# Side-chain requirements for a minibinder against a Spirochaetota phosphatase domain

The target is a tyrosine-specific protein phosphatase domain-containing protein from Spirochaetota, with the sequence: MNFCFVYEELLSASSQPGASERLETYLSLYRENGIKVLISLHKVIKLPDKFKKYFTVYNIPLSENEVPSIEQIDKIVKTAVKHLKKKESVNINCASGIERSGIILVAVLMRFLNKSYHDALKMVSEHRYGVESREIENLLVEYEKLNIEKVKNKV

The starting design is a 90-residue helical minibinder: VSRSDIKSFAWNVKMFAEDVGNPEEAKQLLYDPLTRADPELARALERLIAIASDPSSSPEEIERAKEEVFAAARRAMREARRELRRRARQ

Predicted complex (target, then binder):
């Protein structure tokens, strides 16, 4: 399951329930923890339609075998931040809830809290395994720079 | 250790109990804040990971190691809740 909040009770990650016999357990988990928004990153398996009765559901897939593009990251981050600004608790889920979700959690905290990559990674690492590689670091440092430039251009 | 850390841990332990024998889920529990604060729980998880990763381990050995993890997890959650109550007195 790998369920974990990384920022208050507003931002969490987990594995995805898929079509497993654990569906009712995932439903209870999300509802009892106040989750309002589910952002699924799974490329193949989609969240069950019955979850749409309880949650705002997005399916924004990332490949598990590729480093995401800045465009893919930004799309997911903008979606999460929109709901976080409304104080709606967001859960990011993928197959295991480790690699892809870990990348997105850091990127969301960078954008939502105006944190550097290293500071956001530190926040995530206090609660779960922080995903680290040179490729991911380079990607998210680039994303950080683009976020700063975006703020400057709005002046 | 926060109240939300205890809630997350309780759910992860419950799901681990329902899908027992997945060493990757057990490894993730090693990084949990409750496990980091509790050496006895860490040792129980490490023993389960070692036993479950050994193809010569019997089902009984795996089941016994799981029960040790669950006992340690229940104790760790009780201790964490008690510490939160102690801090709330201040």
């Amino acid at each position: 399951m790998n369920f974990c909040f990384v920022y208050e009770e507003l931002l969490s990650a987990s594995s995805q329930p898929g079509a497993s016999e654990r569906l009712e357990t995932y439903l209870s988990l999300y509802r009892e923890n106040g989750i309002k928004v589910l952002i699924s990153l799974h490329k193949v398996i989609k969240l069950p339609d019955k979850f749409k009765k309880y949650f705002t559901v997005y399916n924004i897939p990332l490949s598990e075998n590729e480093v995401p593009s800045i465009e893919q990251i930004d799309k997911i981050v903008k979606t999460a931040v929109k709901h976080l600004k409304k104080k709606e608790s967001v859960n990011i889920n993928c197959a295991s809830g480790i690699e892809r979700s870990g990348i997105i959690l850091v990127a969301v905290l960078m954008r939502f809290l105006n944190k550097s990559y290293h500071d956001a990674l530190k926040m995530v690492s206090e609660h779960r395994y922080g995903v680290e590689s040179r490729e991911i670091e380079n990607l998210l440092v680039e994303y950080e720079k683009l976020n700063i430039e975006k703020v400057k251009n709005k002046v | 250790v926060s109240r939300s850390d205890i809630k997350s841990f309780a759910w992860n332990v419950k799901m681990f109990a329902e899908d027992v024998g997945n060493p990757e889920e057990a490894k993730q529990l090693l990084y949990d804040p409750l496990t980091r604060a509790d050496p006895e729980l860490a040792r129980a998880l490490e023993r389960l990971i070692a036993i479950a990763s050994d193809p010569s381990s019997s089902p009984e050995e795996i089941e016994r190691a799981k029960e040790e993890v669950f006992a340690a997890a229940r104790r760790a959650m009780r201790e964490a809740r008690r510490e939160l109550r102690r801090r709330a007195r201040q």

The site comprises the target's N-terminal residues M1 to E9, a helical surface running from R22 to N33, and a patch around H127 and Y129. All structures and changes in binding described here come from computation, not experiment. Each mutant is built on the current lead, the best design up to that point, and compared with it.

## Helix 1 and its flanks

The first mutant, S8→N, alters a helix 1 serine that packs on target F3. The replacement is predicted to destabilize the complex, and no reliable pose emerges. The larger amide may not fit so close to the target's N-terminal segment.

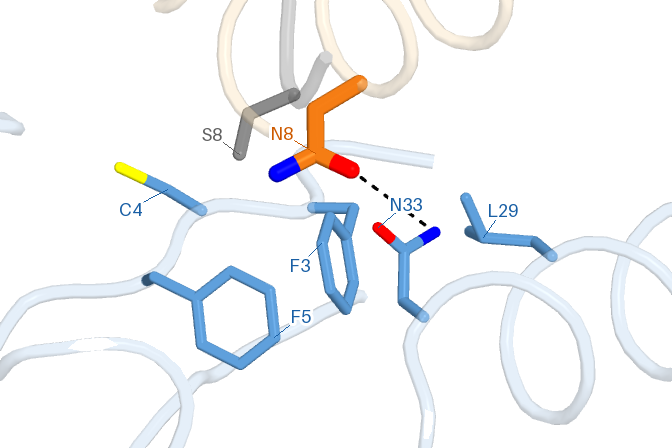
S8→N beside target F3, C4 and F5, with the old side chain gray, the new one orange and target residues blue. Each close-up shows one of several predicted models, with close polar atoms joined by dashes; some don't hold up in repeat predictions, and the text doesn't count them.

In S4→A/N12→Y/E18→N/P33→I, the original S4 touches target E9, N12 hydrogen-bonds to the backbone of target N2 and F3, E18 grazes target R22 and T25, and P33 rests on target H127. This mutant is predicted to underperform the current lead and cannot be placed with confidence. Losing the asparagine's backbone bonds is a plausible cause, though no replacement is isolated.

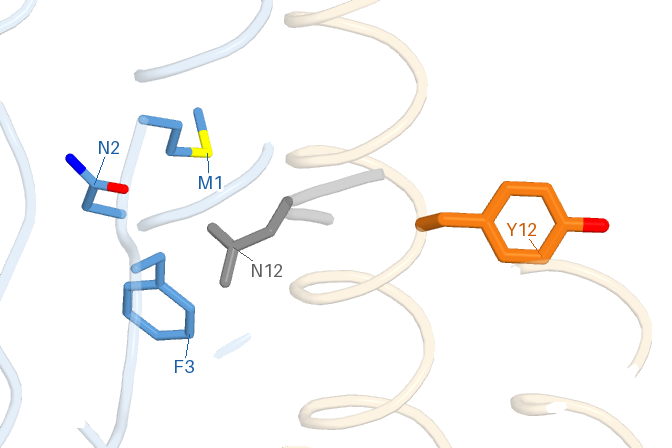
N12→Y near target M1, N2 and F3, with the mutant laid onto the earlier pose.

V20→E changes a loop residue with no steady target contact. The predicted affinity is higher, and this mutant becomes the lead. E20 also stays off the target, but binder N12 now packs on target M1 and binder E18 hydrogen-bonds to target T25, while binder E25 loses its bond to the M1 backbone. Any benefit is presumably indirect, perhaps through the loop's conformation.

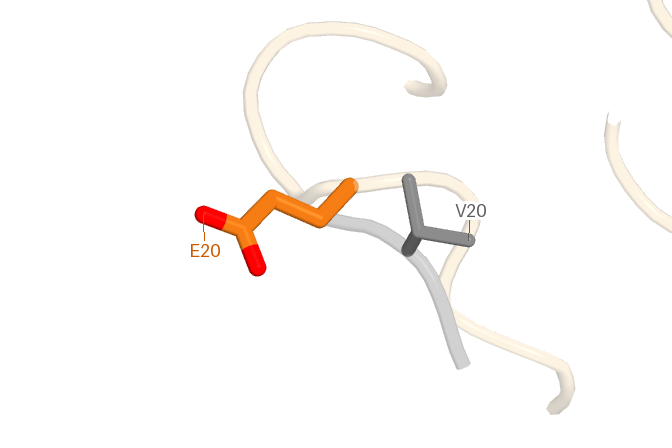
V20→E, with the old binder laid onto the new pose and no target residue close enough to draw.

## Helix 2 and neighboring contacts

D5→S/K14→G/E25→F/L29→F spans two helices. Binder D5 hydrogen-bonds to target H127 and K14 touches target T25; in helix 2, E25 and L29 pack on target M1, and E25 forms a salt bridge with target R22. The combination is a large downgrade to predicted binding, with no dependable pose. A lost charge pair, crowding around M1 and a helix-weakening glycine could each contribute.

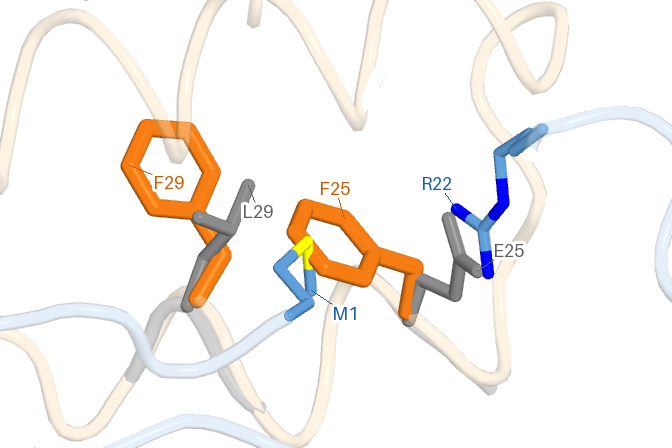
E25→F/L29→F near target M1 and R22, with the mutant laid onto the earlier pose.

Y31→S removes a helix 2 ring that lies against target I98 and Y129. The modelled complex is destabilized, and its geometry becomes uncertain. Serine is probably too short to cover this patch.

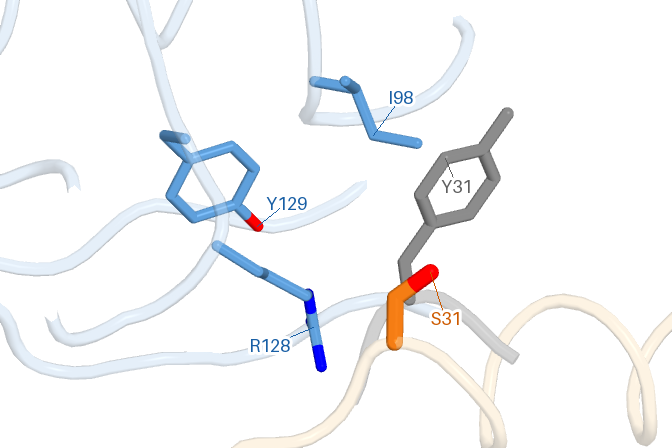
Y31→S beside target I98, R128 and Y129.

## The hydrophobic face of helix 1

W11→F shrinks an aromatic residue that lies along target T25, S28, L29 and E32. The mutant is predicted to outperform the current lead by a wide margin and succeeds it. F11 packs among target F3, Y26, L29 and Y30, and binder S8 gains a hydrogen bond to the backbone of target F5. Binder S4 and K7 also gain packing on target F5 and E9, respectively. The smaller ring seems to enter an aromatic pocket that tryptophan misses, seating the helix more closely.

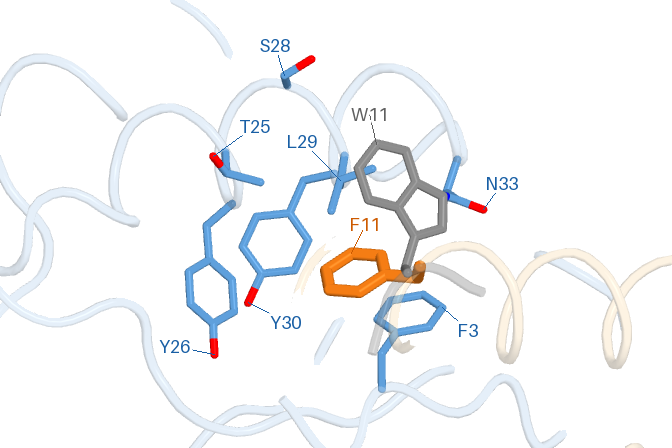
W11→F among target F3, Y26, L29 and Y30.

S4→L enlarges a residue that now touches target F5. The computed affinity is about the same, so the lead is unchanged. Leucine keeps F5 and reaches target E8, E9 and H127, while binder E18 loses its hydrogen bond to target T25. Extra contact with such polar surface may be worth little.

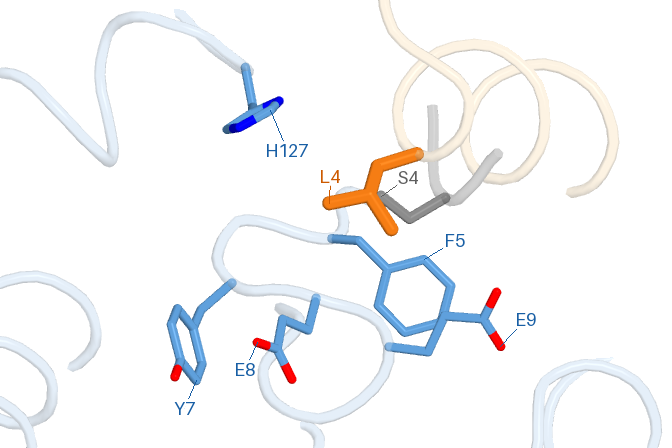
S4→L beside target F5, E8, E9 and H127.

S4→L/F11→P/F16→Y/E18→D repeats that replacement and also alters the pocket residue F11, F16 at the fringe of target M1, and E18, which contacts target R22 and T25. In the prediction, this is a severe downgrade to binding. The pose shifts, P11 retains only target F3 and L29, Y16 has no steady contact, and D18 merely packs on T25. Binder N12, E25 and Q28 all lose their packing on M1. Proline, which both vacates the pocket and disrupts helices, is the likeliest cause, although it is not tested alone.

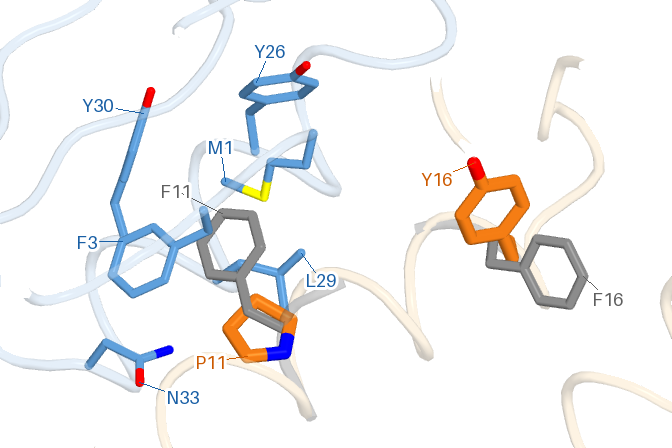
F11→P/F16→Y near target M1, F3, Y26, L29 and Y30.

## Around target M1 and the polar rim

L29→V shortens a helix 2 residue that packs on target M1. The change is expected to destabilize the complex. Valine makes no steady contact, and binder Q28 loses its hydrogen bond to target N2. Leucine's reach therefore appears to matter.

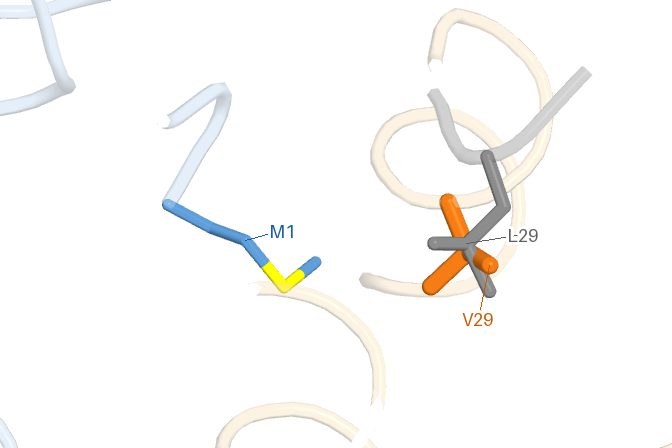
L29→V beside target M1.

K7→I replaces a helix 1 lysine that forms a salt bridge with target E9. This mutant underperforms the current lead in the model. Isoleucine packs on target F5, E9 and N33, but the salt bridge is gone, as is the bond from binder Q28 to target N2. Nonpolar contact apparently cannot make up for the charge pair.

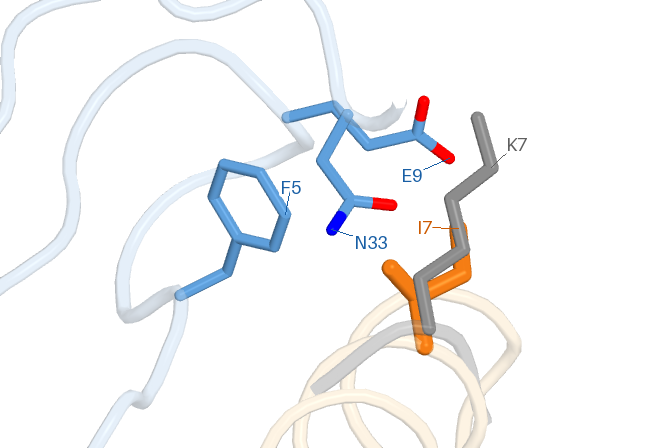
K7→I beside target F5, E9 and N33.

K14→L alters another helix 1 lysine, now packed on target L29. The predicted affinity is much lower. Leucine keeps that contact, binder K7 gains target N33, and binder Q28 again loses its bond to target N2. These small changes do not explain so large a drop, although the lysine's charge may complement the nearby target E32.

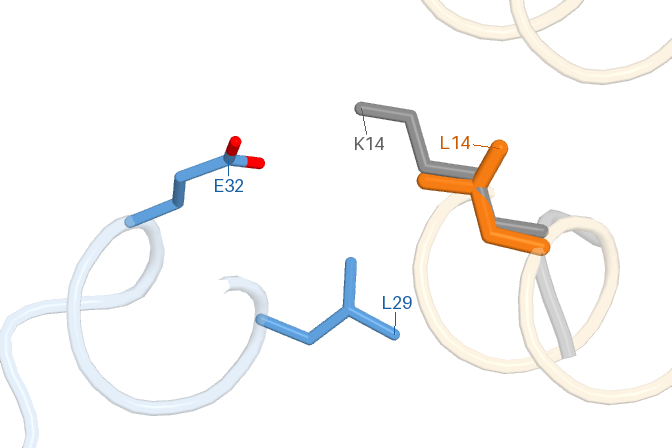
K14→L beside target L29 and E32.

N12→R/D19→E/E25→Y/Q28→K surrounds the target's N-terminus. Binder N12 bonds to the backbone of target N2 and F3, D19 brushes target R22, E25 pairs with R22, and Q28 contacts target M1 and N2. The set amounts to a major downgrade in expected binding and yields no trustworthy pose. Added bulk and lost polar pairings probably conflict with this surface, but their shares cannot be separated.

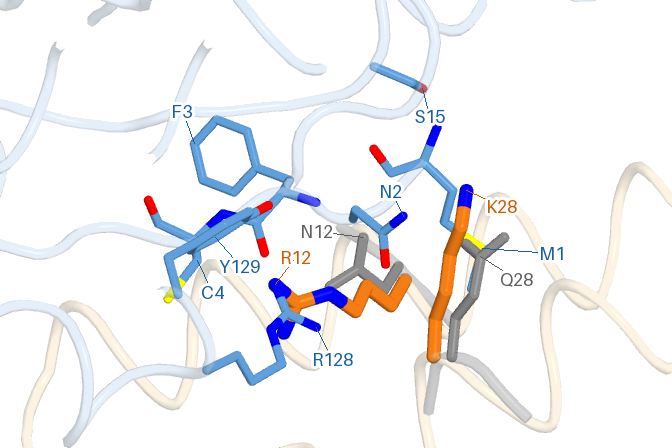
N12→R/Q28→K near target M1, N2, F3 and Y129, with the mutant laid onto the earlier pose.

F16→V changes a helix 1 residue that only skims target M1. It is predicted to destabilize the complex strongly, leaving the binder without a well-defined placement. So slight a contact cannot account for this; the ring may instead support the binder's own fold.

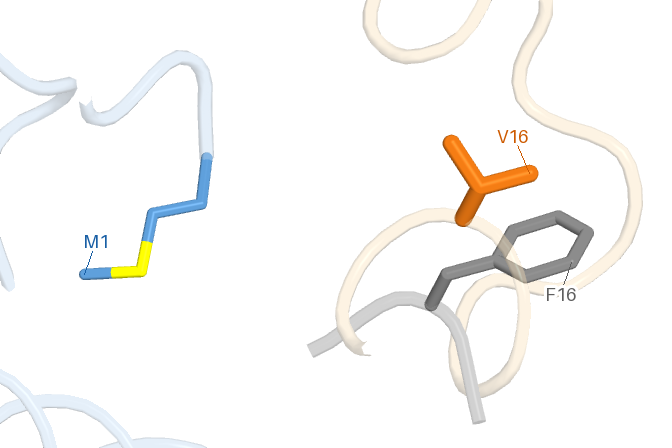
F16→V beside target M1.

## Along the length of helix 1

In S4→L/I6→V/M15→V/E67→Q, binder S4 touches target F5, and M15 spreads over target M1, R22, T25, Y26 and L29. Neither I6 nor E67, in helix 5, has a steady target contact. The mutant is computed to outperform the current lead and replaces it. L4 again reaches target E8, E9 and H127, V15 keeps only M1 and Y26, and V6 and Q67 remain off the target. Binder Q28 trades its bond to target N2 for one to the M1 backbone. A compact valine may fit better at position 15, but the gain belongs to the set, and S4→L alone is neutral.

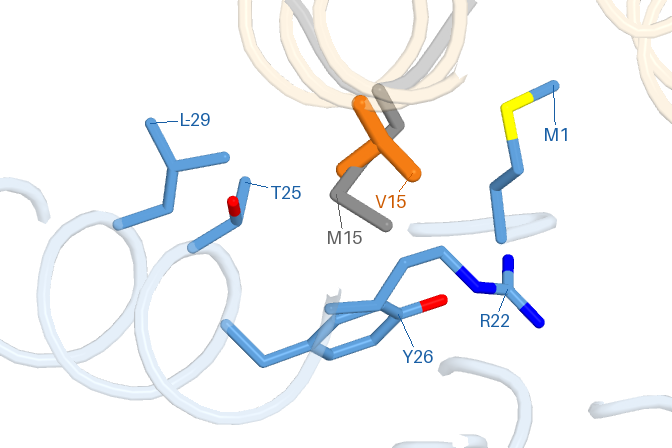
M15→V among target M1, R22, T25, Y26 and L29.

K7→L/S8→K/F11→L/P33→G alters the salt bridge to target E9, the serine bonded to the target F5 backbone, the pocket ring, and the proline on target H127. The modelled affinity is far lower, and no convincing pose is found. Losses at positions 7 and 8 would agree with the earlier single mutants, though all of the replacements may contribute.

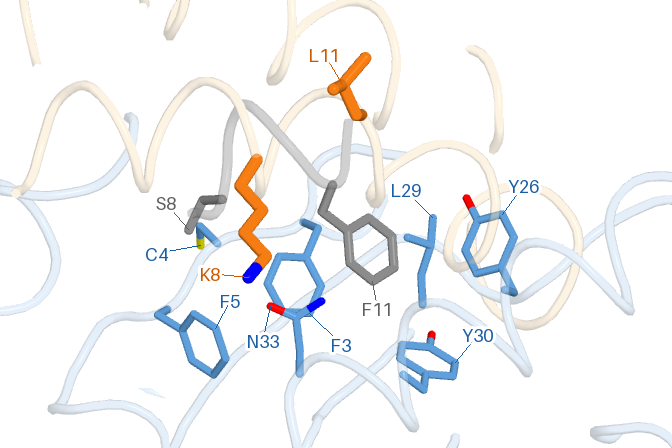
S8→K/F11→L near target F3, F5, Y26, L29 and Y30, with the mutant laid onto the earlier pose.

## The assembled interface

The best design carries S4→L/I6→V/W11→F/M15→V/V20→E/E67→Q. It has a confidently modelled interface and is predicted to bind far better than the starting design. Its sequence is: VSRLDVKSFAFNVKVFAEDEGNPEEAKQLLYDPLTRADPELARALERLIAIASDPSSSPEEIERAKQEVFAAARRAMREARRELRRRARQ

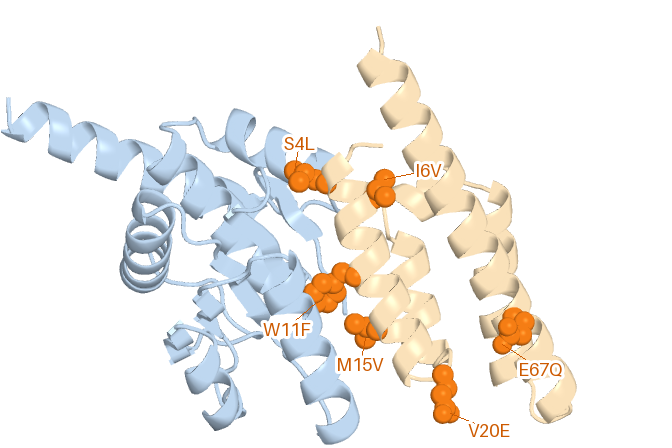
The final complex, with the target pale blue, the binder pale orange and side chains that differ from the start as orange spheres.

The predictions favor a binder whose first helix places phenylalanine at position 11, in the pocket of target F3, Y26, L29 and Y30, flanked by a small S8 and by N12, both bonded to the target backbone. Around target M1 they favor leucine at binder position 29 and accommodate valine at 15, while an aromatic at 31 covers target Y129. At the rim, binder R3 and K7 pair with target E9, and binder D19 and E25 with target R22, although only K7 is tested alone. Binder K14 and F16 are best kept despite their modest contacts. The predictions disfavor tryptophan at 11, extra bulk at 8, shortened side chains at 16, 29 and 31, and aliphatic replacements for the lysines at 7 and 14.